The surface this binder covers is an exposed β-strand, a neighbouring helix bearing aromatic and acidic side chains, and the loops and N-terminus around them. It belongs to a GCN5 family acetyltransferase from Gammaproteobacteria.

Here is the target: MSSADLPALYDIYTDKEVVNNNRYLPDIKREEFDSMFNDSQLNFVAVESDGELLGHLAINSTPKPRLKHSASFGIAVAKTSRGKGVGRFLMEYLLSYCDEQLNLTRLELEVHANNVAALALYKSFGFEVEGTKRKAVLVEDDLIDIVIMSRVQT

And here is our first working design, a 74-residue minibinder: SPNFLIEFAFGKALLKKGATIFDLLLQSKDGKRKRPFRSLLHKRFVDRYRENIEEAKKNGYKVLSLKETVVESN

Structure prediction before any mutation:
Amino acid sequence: MSSADLPALYDIYTDKEVVNNNRYLPDIKREEFDSMFNDSQLNFVAVESDGELLGHLAINSTPKPRLKHSASFGIAVAKTSRGKGVGRFLMEYLLSYCDEQLNLTRLELEVHANNVAALALYKSFGFEVEGTKRKAVLVEDDLIDIVIMSRVQT
Amino acid sequence: SPNFLIEFAFGKALLKKGATIFDLLLQSKDGKRKRPFRSLLHKRFVDRYRENIEEAKKNGYKVLSLKETVVESN
Repeated sequence: MSSADLPALYDIYTDKEVVNNNRYLPDIKREEFDSMFNDSQLNFVAVESDGELLGHLAINSTPKPRLKHSASFGIAVAKTSRGKGVGRFLMEYLLSYCDEQLNLTRLELEVHANNVAALALYKSFGFEVEGTKRKAVLVEDDLIDIVIMSRVQT
Repeated sequence: SPNFLIEFAFGKALLKKGATIFDLLLQSKDGKRKRPFRSLLHKRFVDRYRENIEEAKKNGYKVLSLKETVVESN
């Protein structure tokens, strides 16, 4: 992992206004955050031409034979990058990569039910709701539902 | 138009044959700084990446080098 990317990623994931897939981590310490990354992930970043890190895409796949047709993913967009189309850009890259390199039939994600922007983004790319984990996560004294979404190719 | 580049940051999964590694070196608008970018692209996104490079040029950046390496082995 590049040490130059970690501070910017930490700032993204600890910001309350960041759009993410149940990956908002406001109380996490920097050392714990850095230890969460492992070799089973592919990590890509959206960057401006000047090098500013705007967003993050993580693709989680497993070599287990019965699951190799599917993957999960997470997208986070920096607060300062909202409204610039970074989320859509990362989704376009994700779908192209999964279709061409991974030959995936199924992509899945979990998202906070109150993350209206992320829900709209995923629906615009053909993701559908499969279910809801009721009161699945505590965020700032509120119990939040988690929505399960997937895109399945036939 | 957005002026974003995708950059491969880290990961252990090796790409299969047919993926392309792009090594791009951009010079800043004032000519004083150079930034390398390394991207891991596949066929459908290669054109998108080239379009984004062209947009960066329209915004005053210079492409000092662009090297494409096709992955030939698993």

Every structure we discuss is a computer prediction, and every outcome is calculated from its interface rather than measured.

What happens to binding with F45R/A56L? In the binder's helix, F45 rests on target F89, E92 and Y93, while A56 grazes target S49. Predicted binding falls sharply, and no reliable pose emerges. A charge probably suits that aromatic patch poorly, though either mutation could be responsible.

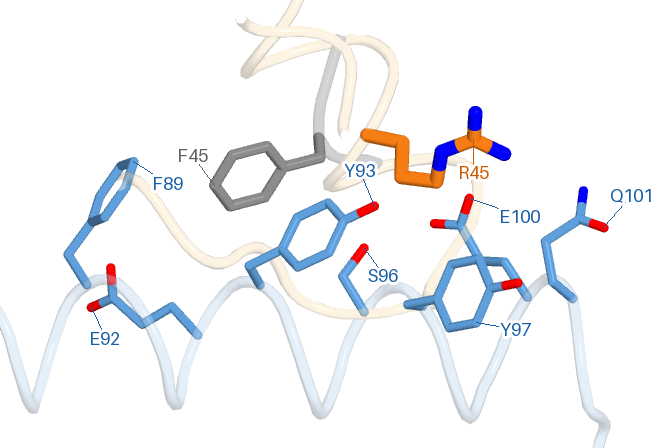
F45R is overlaid on the earlier pose near target F89, E92 and Y93, with the old side chain gray, the new orange and the target blue. Throughout, dashed lines are the polar contacts of just the one model drawn; the description keeps to bonds found in a majority of the models.

Does L5E favour or disfavour binding? L5, in the binder's first strand, pairs its backbone with target V47. The prediction strongly disfavours it, leaving the binder's placement uncertain. Glutamate keeps the same backbone groups, so its charge or weaker strand preference may be the trouble.

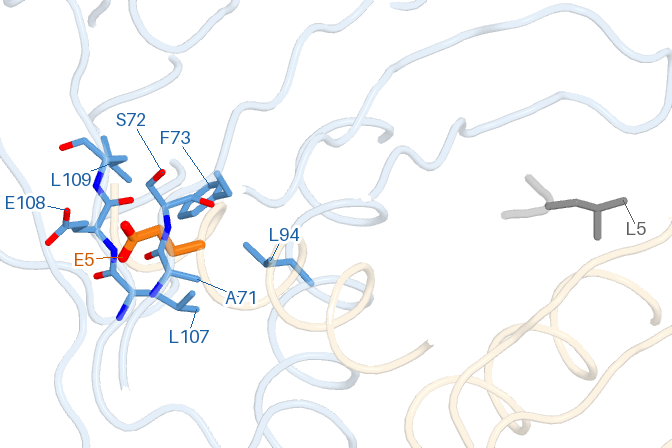
L5E is overlaid on the earlier pose, with target A71, S72 and F73 drawn.

How is binding affected by I6M/F8H/R44K? Binder I6 touches target F44, F89 and Y93, F8 also meets F44, and R44 forms salt bridges with target D99 and E100. Very negatively, in the model. No dependable complex forms, and we cannot separate the three mutations.

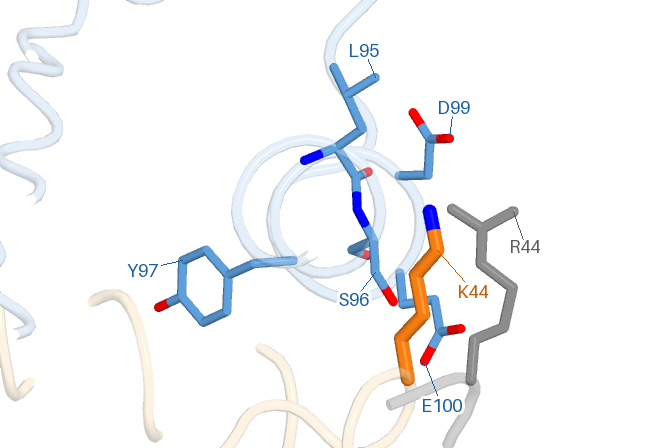
R44K is overlaid on the earlier pose beside target D99 and E100.

What becomes of binding with F4D? Binder F4 reaches from a loop to target L54, K84, G85, V86 and F89. Binding is predicted to plunge. The mutant finds no convincing pose, plausibly because burying aspartate in a largely nonpolar pocket is costly.

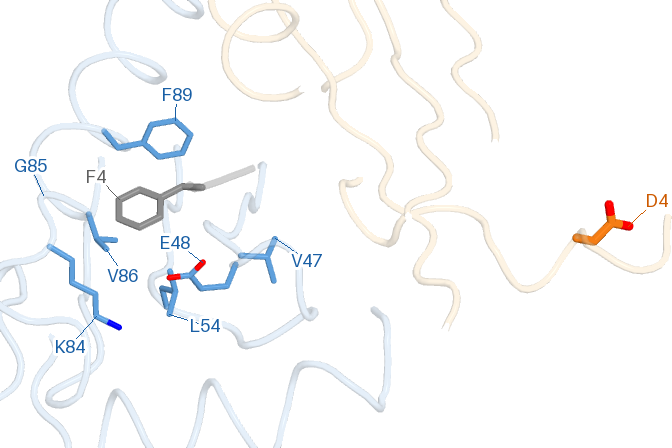
F4D is overlaid on the earlier pose among target L54, V86 and F89.

Does F10P/F37Y help or hinder? Binder F10 touches target M1, L9 and F37 and pairs with the N43 backbone; the binder's own F37 lies on target V47 and S49. It hinders predicted binding, and the pose becomes doubtful. Proline's constrained backbone or tyrosine's added hydroxyl could be at fault.

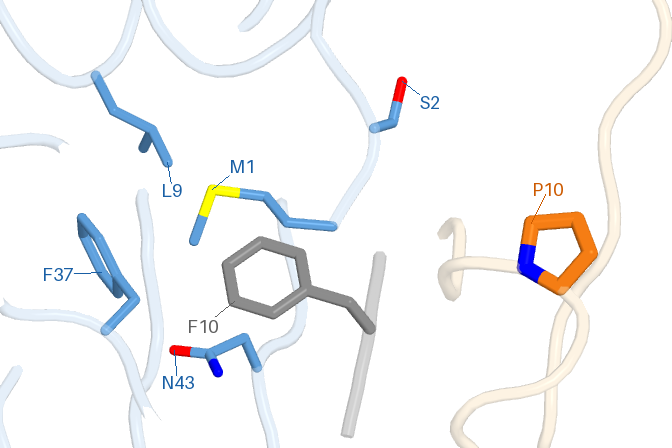
F10P is overlaid on the earlier pose near target M1, F37 and N43.

How does binding respond to F8P/A19S/F37Y? Binder F8 meets target F44, A19 brushes target Q101, and binder F37 covers target V47 and S49. Very badly, by prediction, with no trustworthy pose. F37Y now appears in two poorer mutants, but never alone.

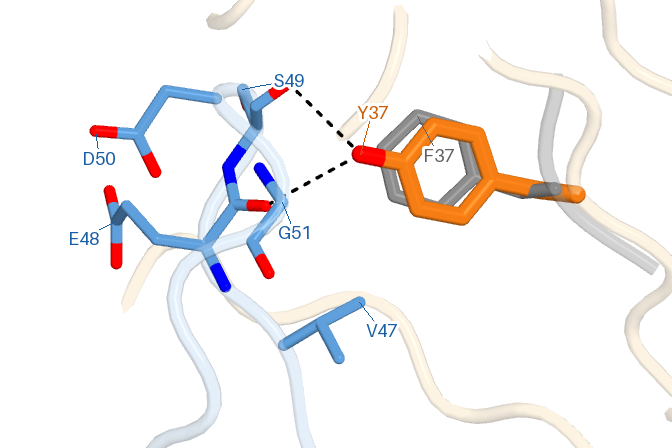
Binder F37Y is shown with target V47, S49 and G51.

Where does binding go with F8M/R48L? Binder F8 leans on target F44, and R48, in the helix, forms a salt bridge with target E92. It is expected to go down. Leucine cannot keep that charge pair, which may matter, but the pose is too uncertain to say.

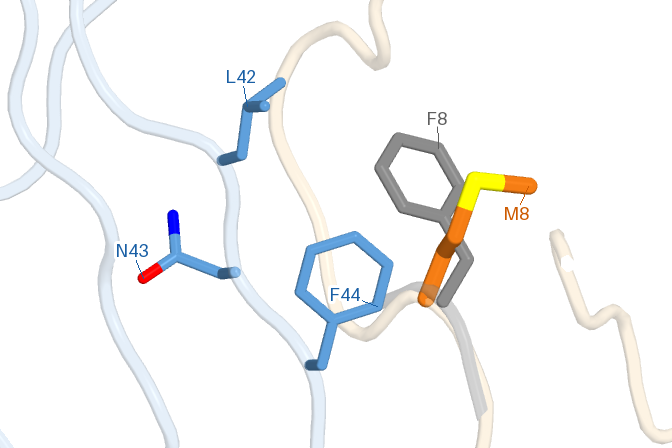
F8M is shown with target L42, N43 and F44.

Is A13P favourable or unfavourable? A13 sits in a binder loop, just within reach of target L42. It is favourable for predicted binding, and joins the working design. Proline now settles against L42, and its ring may also hold the loop in a suitable shape.

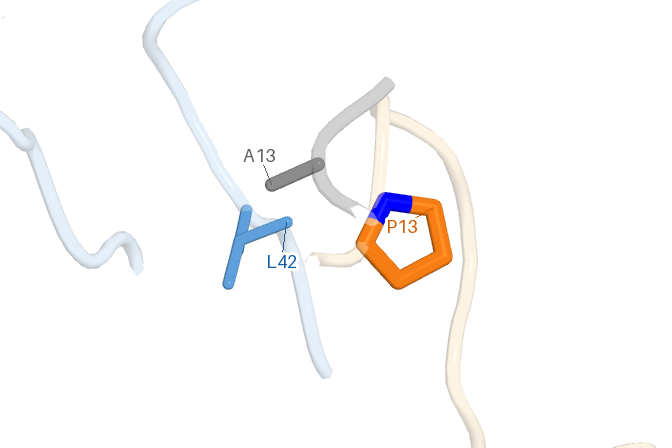
A13P is shown beside target L42.

How does L5M/K16F/R48K affect binding? Binder L5 pairs with target V47, K16 touches target Q101, and R48 meets target F89 and E92. Negatively, the model says. M5 keeps the pairing and F16 adds target Y97, but K48 makes no lasting contact. Losing the E92 salt bridge may outweigh the gain.

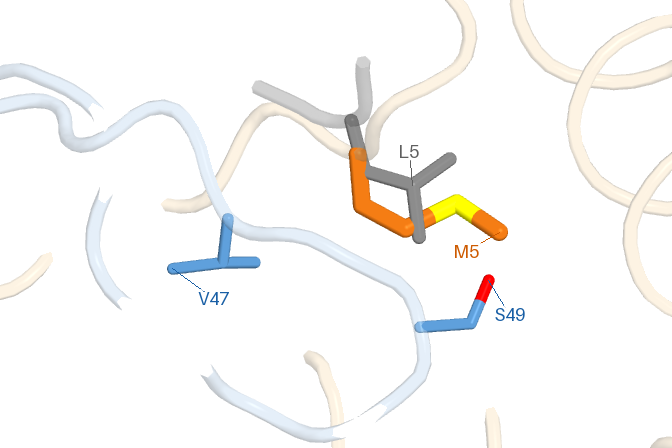
L5M is shown with target V47 and S49.

What happens with F4I, which replaces the binder ring lying among target L54, K84, G85, V86 and F89? Predicted binding stays about level, and we keep F4. Isoleucine holds V86 and F89 and adds target A46, while binder P2 picks up L54, perhaps compensating for the smaller side chain.

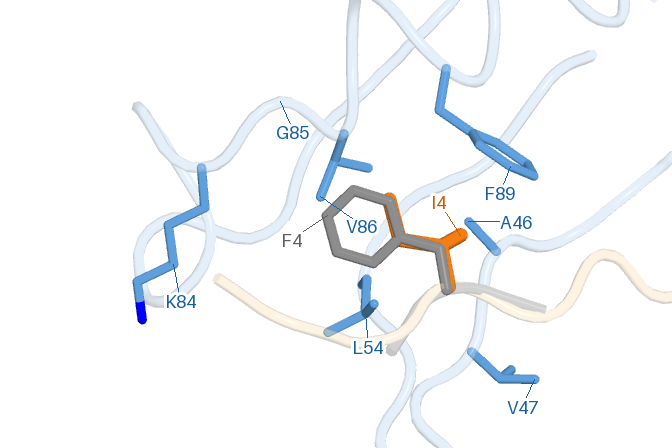
F4I is shown among target A46, L54, V86 and F89.

Does F10Y/H42P favour binding? Binder F10 lies against target M1, S3, L6, L9, F37 and N43; H42, just before the binder's helix, hydrogen-bonds to target E100 and touches Q101. It is predicted to, and both mutations carry forward. Y10 leaves S3, L6 and L9 but hydrogen-bonds to target D39, while P42 nestles against target Y93, S96, Y97 and E100. Either could supply the gain.

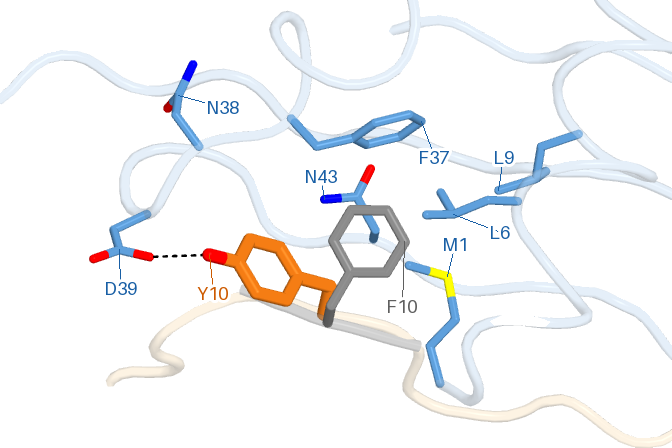
F10Y is shown with target M1, F37, D39 and N43.

How is binding affected by F37L/A56I? Binder F37, in the third strand, covers target V47 and S49, and A56 only skims S49. Very negatively, in the prediction, which cannot place the binder reliably. The flat ring may be needed, or position 56 may lack room for a larger residue.

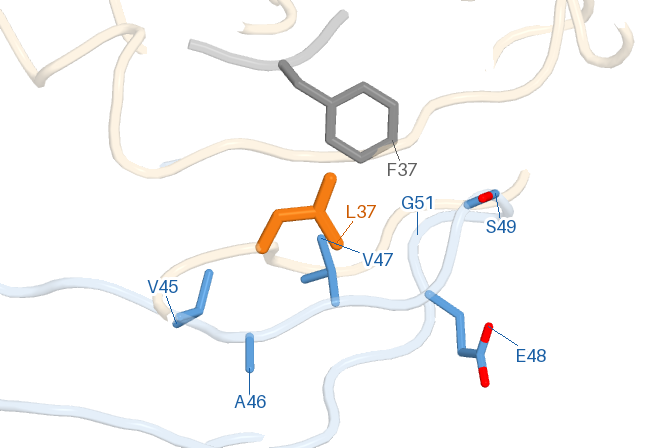
Binder F37L is overlaid on the earlier pose near target V47 and S49.

What does L5F/F8V/R48L do to binding? Binder L5 pairs with target V47, F8 touches target F44, and R48 reaches target F89 and E92. Computed binding drops. F5 adds target S49, V8 keeps F44 and L48 keeps F89, but the E92 salt bridge goes, as does binder Y10's bond to target D39. Losing R48 is again a suspect.

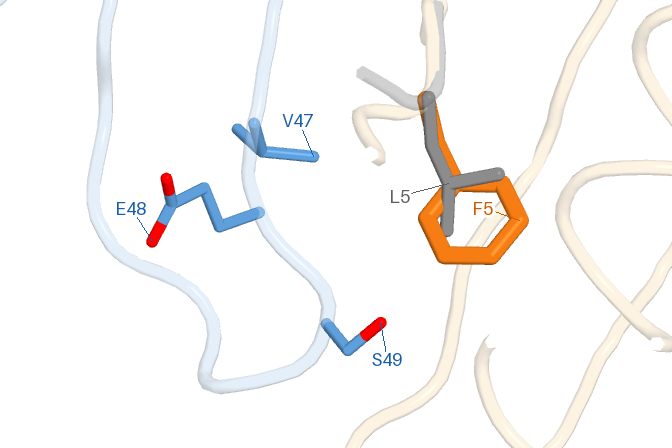
L5F is shown with target V47, E48 and S49.

Does E7G help or hurt? Binder E7 pairs with the backbone of target V45 and rests against it, but lies near the like-charged target D5. It hurts predicted binding. Glycine keeps the pairing and loses the packing; that loss, with a floppier strand, probably outweighs any relief from repulsion.

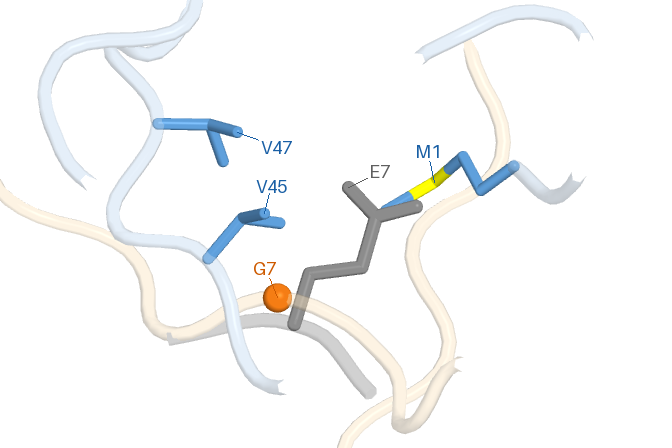
E7G is shown with target M1, V45 and V47.

How does binding fare with I6R/Y10N/K17E? Binder I6 sits among target F44, F89 and Y93; Y10 contacts target M1, F37, N38, D39 and N43; K17 grazes target Q101. Very poorly, as modelled. R6 loses F89, N10 loses F37, N38 and D39, E17 holds no contact, and binder E7 unpairs from target V45. Polar replacements in nonpolar sites plausibly loosen the strand.

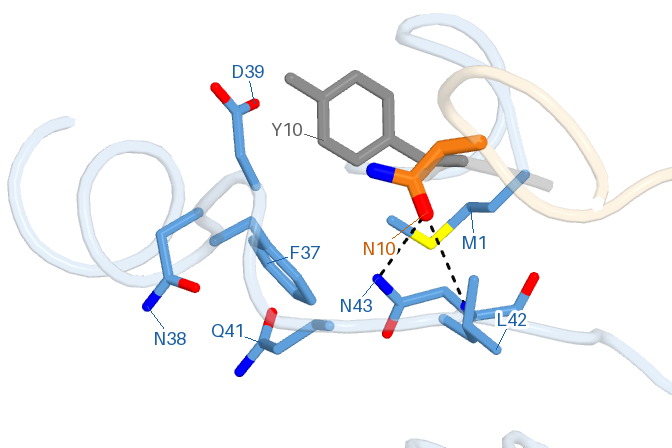
Y10N is shown with target M1, F37 and N43.

What happens to binding with A9E/Y10H? Binder A9 makes backbone hydrogen bonds with target M1 and N43, and Y10 bonds to target D39 and N43. It is predicted to fall steeply. No credible pose remains to explain why, though glutamate may crowd a spot where alanine fits.

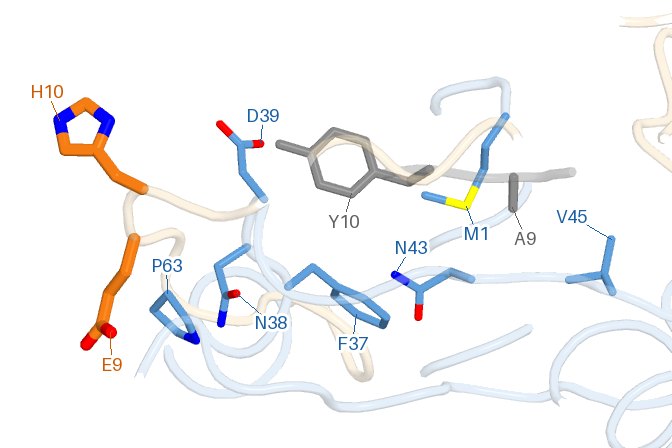
A9E and Y10H are overlaid on the earlier pose near target M1, D39 and N43.

Does F8P/Y10F/K43P favour or disfavour binding? Binder F8 touches target F44, Y10 bonds to target D39 and N43, and the K43 backbone bonds to target E100. The prediction favours it, and all three enter the working design. P8 keeps F44, F10 trades its hydrogen bonds for packing that includes target L6 and L9, and P43 rests on E100. Proline often suits the start of a helix, which may help at 43. Notice that F8P also belongs to a much poorer mutant, so a group's result need not describe each member.

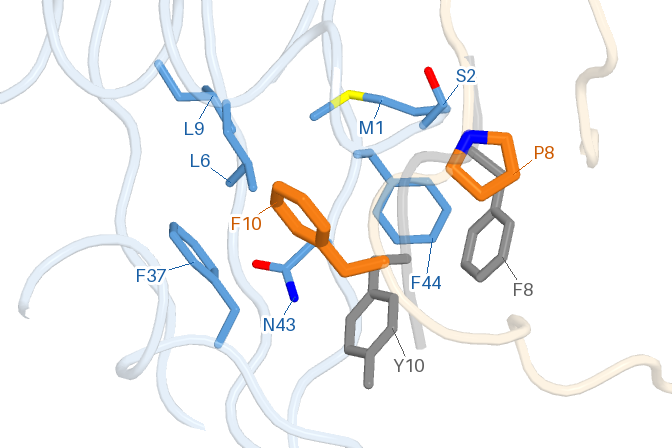
Y10F and F8P are shown with target L6, L9, F37 and F44.

How is binding changed by F4V/I6L/E7I? Binder F4 fills the pocket around target V86, I6 meets target F44, F89 and Y93, and E7 pairs with target V45. Much for the worse, by prediction. I7 stays paired, but V4 touches only target A46 and F89, and binder L6 exchanges F44 for A46. Shape seems to matter as well as hydrophobicity.

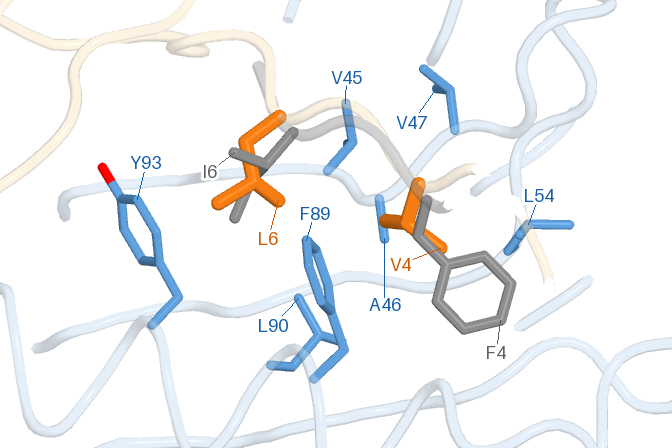
F4V and I6L are shown with target A46, F89 and Y93.

What does N52Y do? N52, in the binder's helix, scarcely reaches target F89. Predicted binding stays roughly put, so we keep N52. Tyrosine does lie against F89, but the added contact brings no clear benefit.

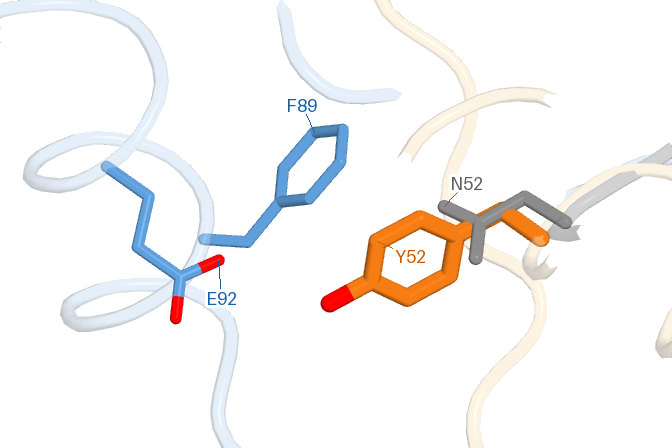
N52Y is shown with target F89 and E92.

The best design overall carries F8P/A13P/H42P/K43P, with position 10 back at phenylalanine, and is predicted to bind far better than the start.

Its sequence is: SPNFLIEPAFGKPLLKKGATIFDLLLQSKDGKRKRPFRSLLPPRFVDRYRENIEEAKKNGYKVLSLKETVVESN

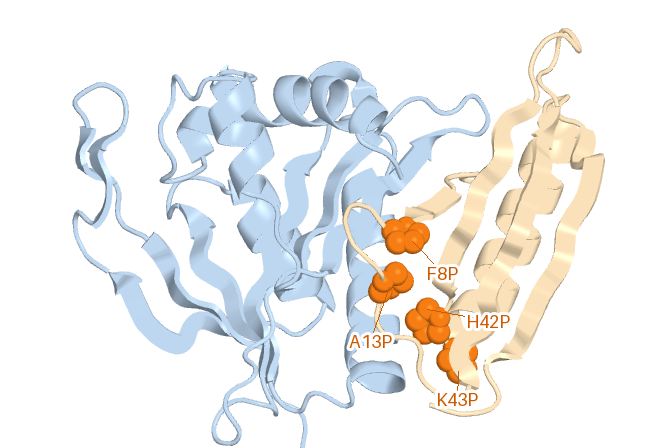
The whole complex shows the target in pale blue and the binder in pale orange, with side chains changed from the start as orange spheres.

So what does this target want? The predictions favour a binder strand whose positions 5, 7 and 9 pair with target V47, V45 and N43. Around it they favour nonpolar side chains: phenylalanine or isoleucine at 4, isoleucine at 6, and an aromatic ring at 10. The best design also keeps binder F37 over target V47 and binder F45 against target F89 and Y93, with arginines at 44 and 48 facing target D99, E100 and E92, although these positions, like 6 and 10, are tested only in combinations.

The predictions also favour proline at binder position 13 and, alongside other mutations, at 8, 42 and 43, where it touches the target and may stiffen the backbone. They disfavour acidic residues at 4 and 5, glycine at 7, and combinations that put charge on the aromatic patch, shrink the nonpolar anchors or give up the salt bridge to target E92.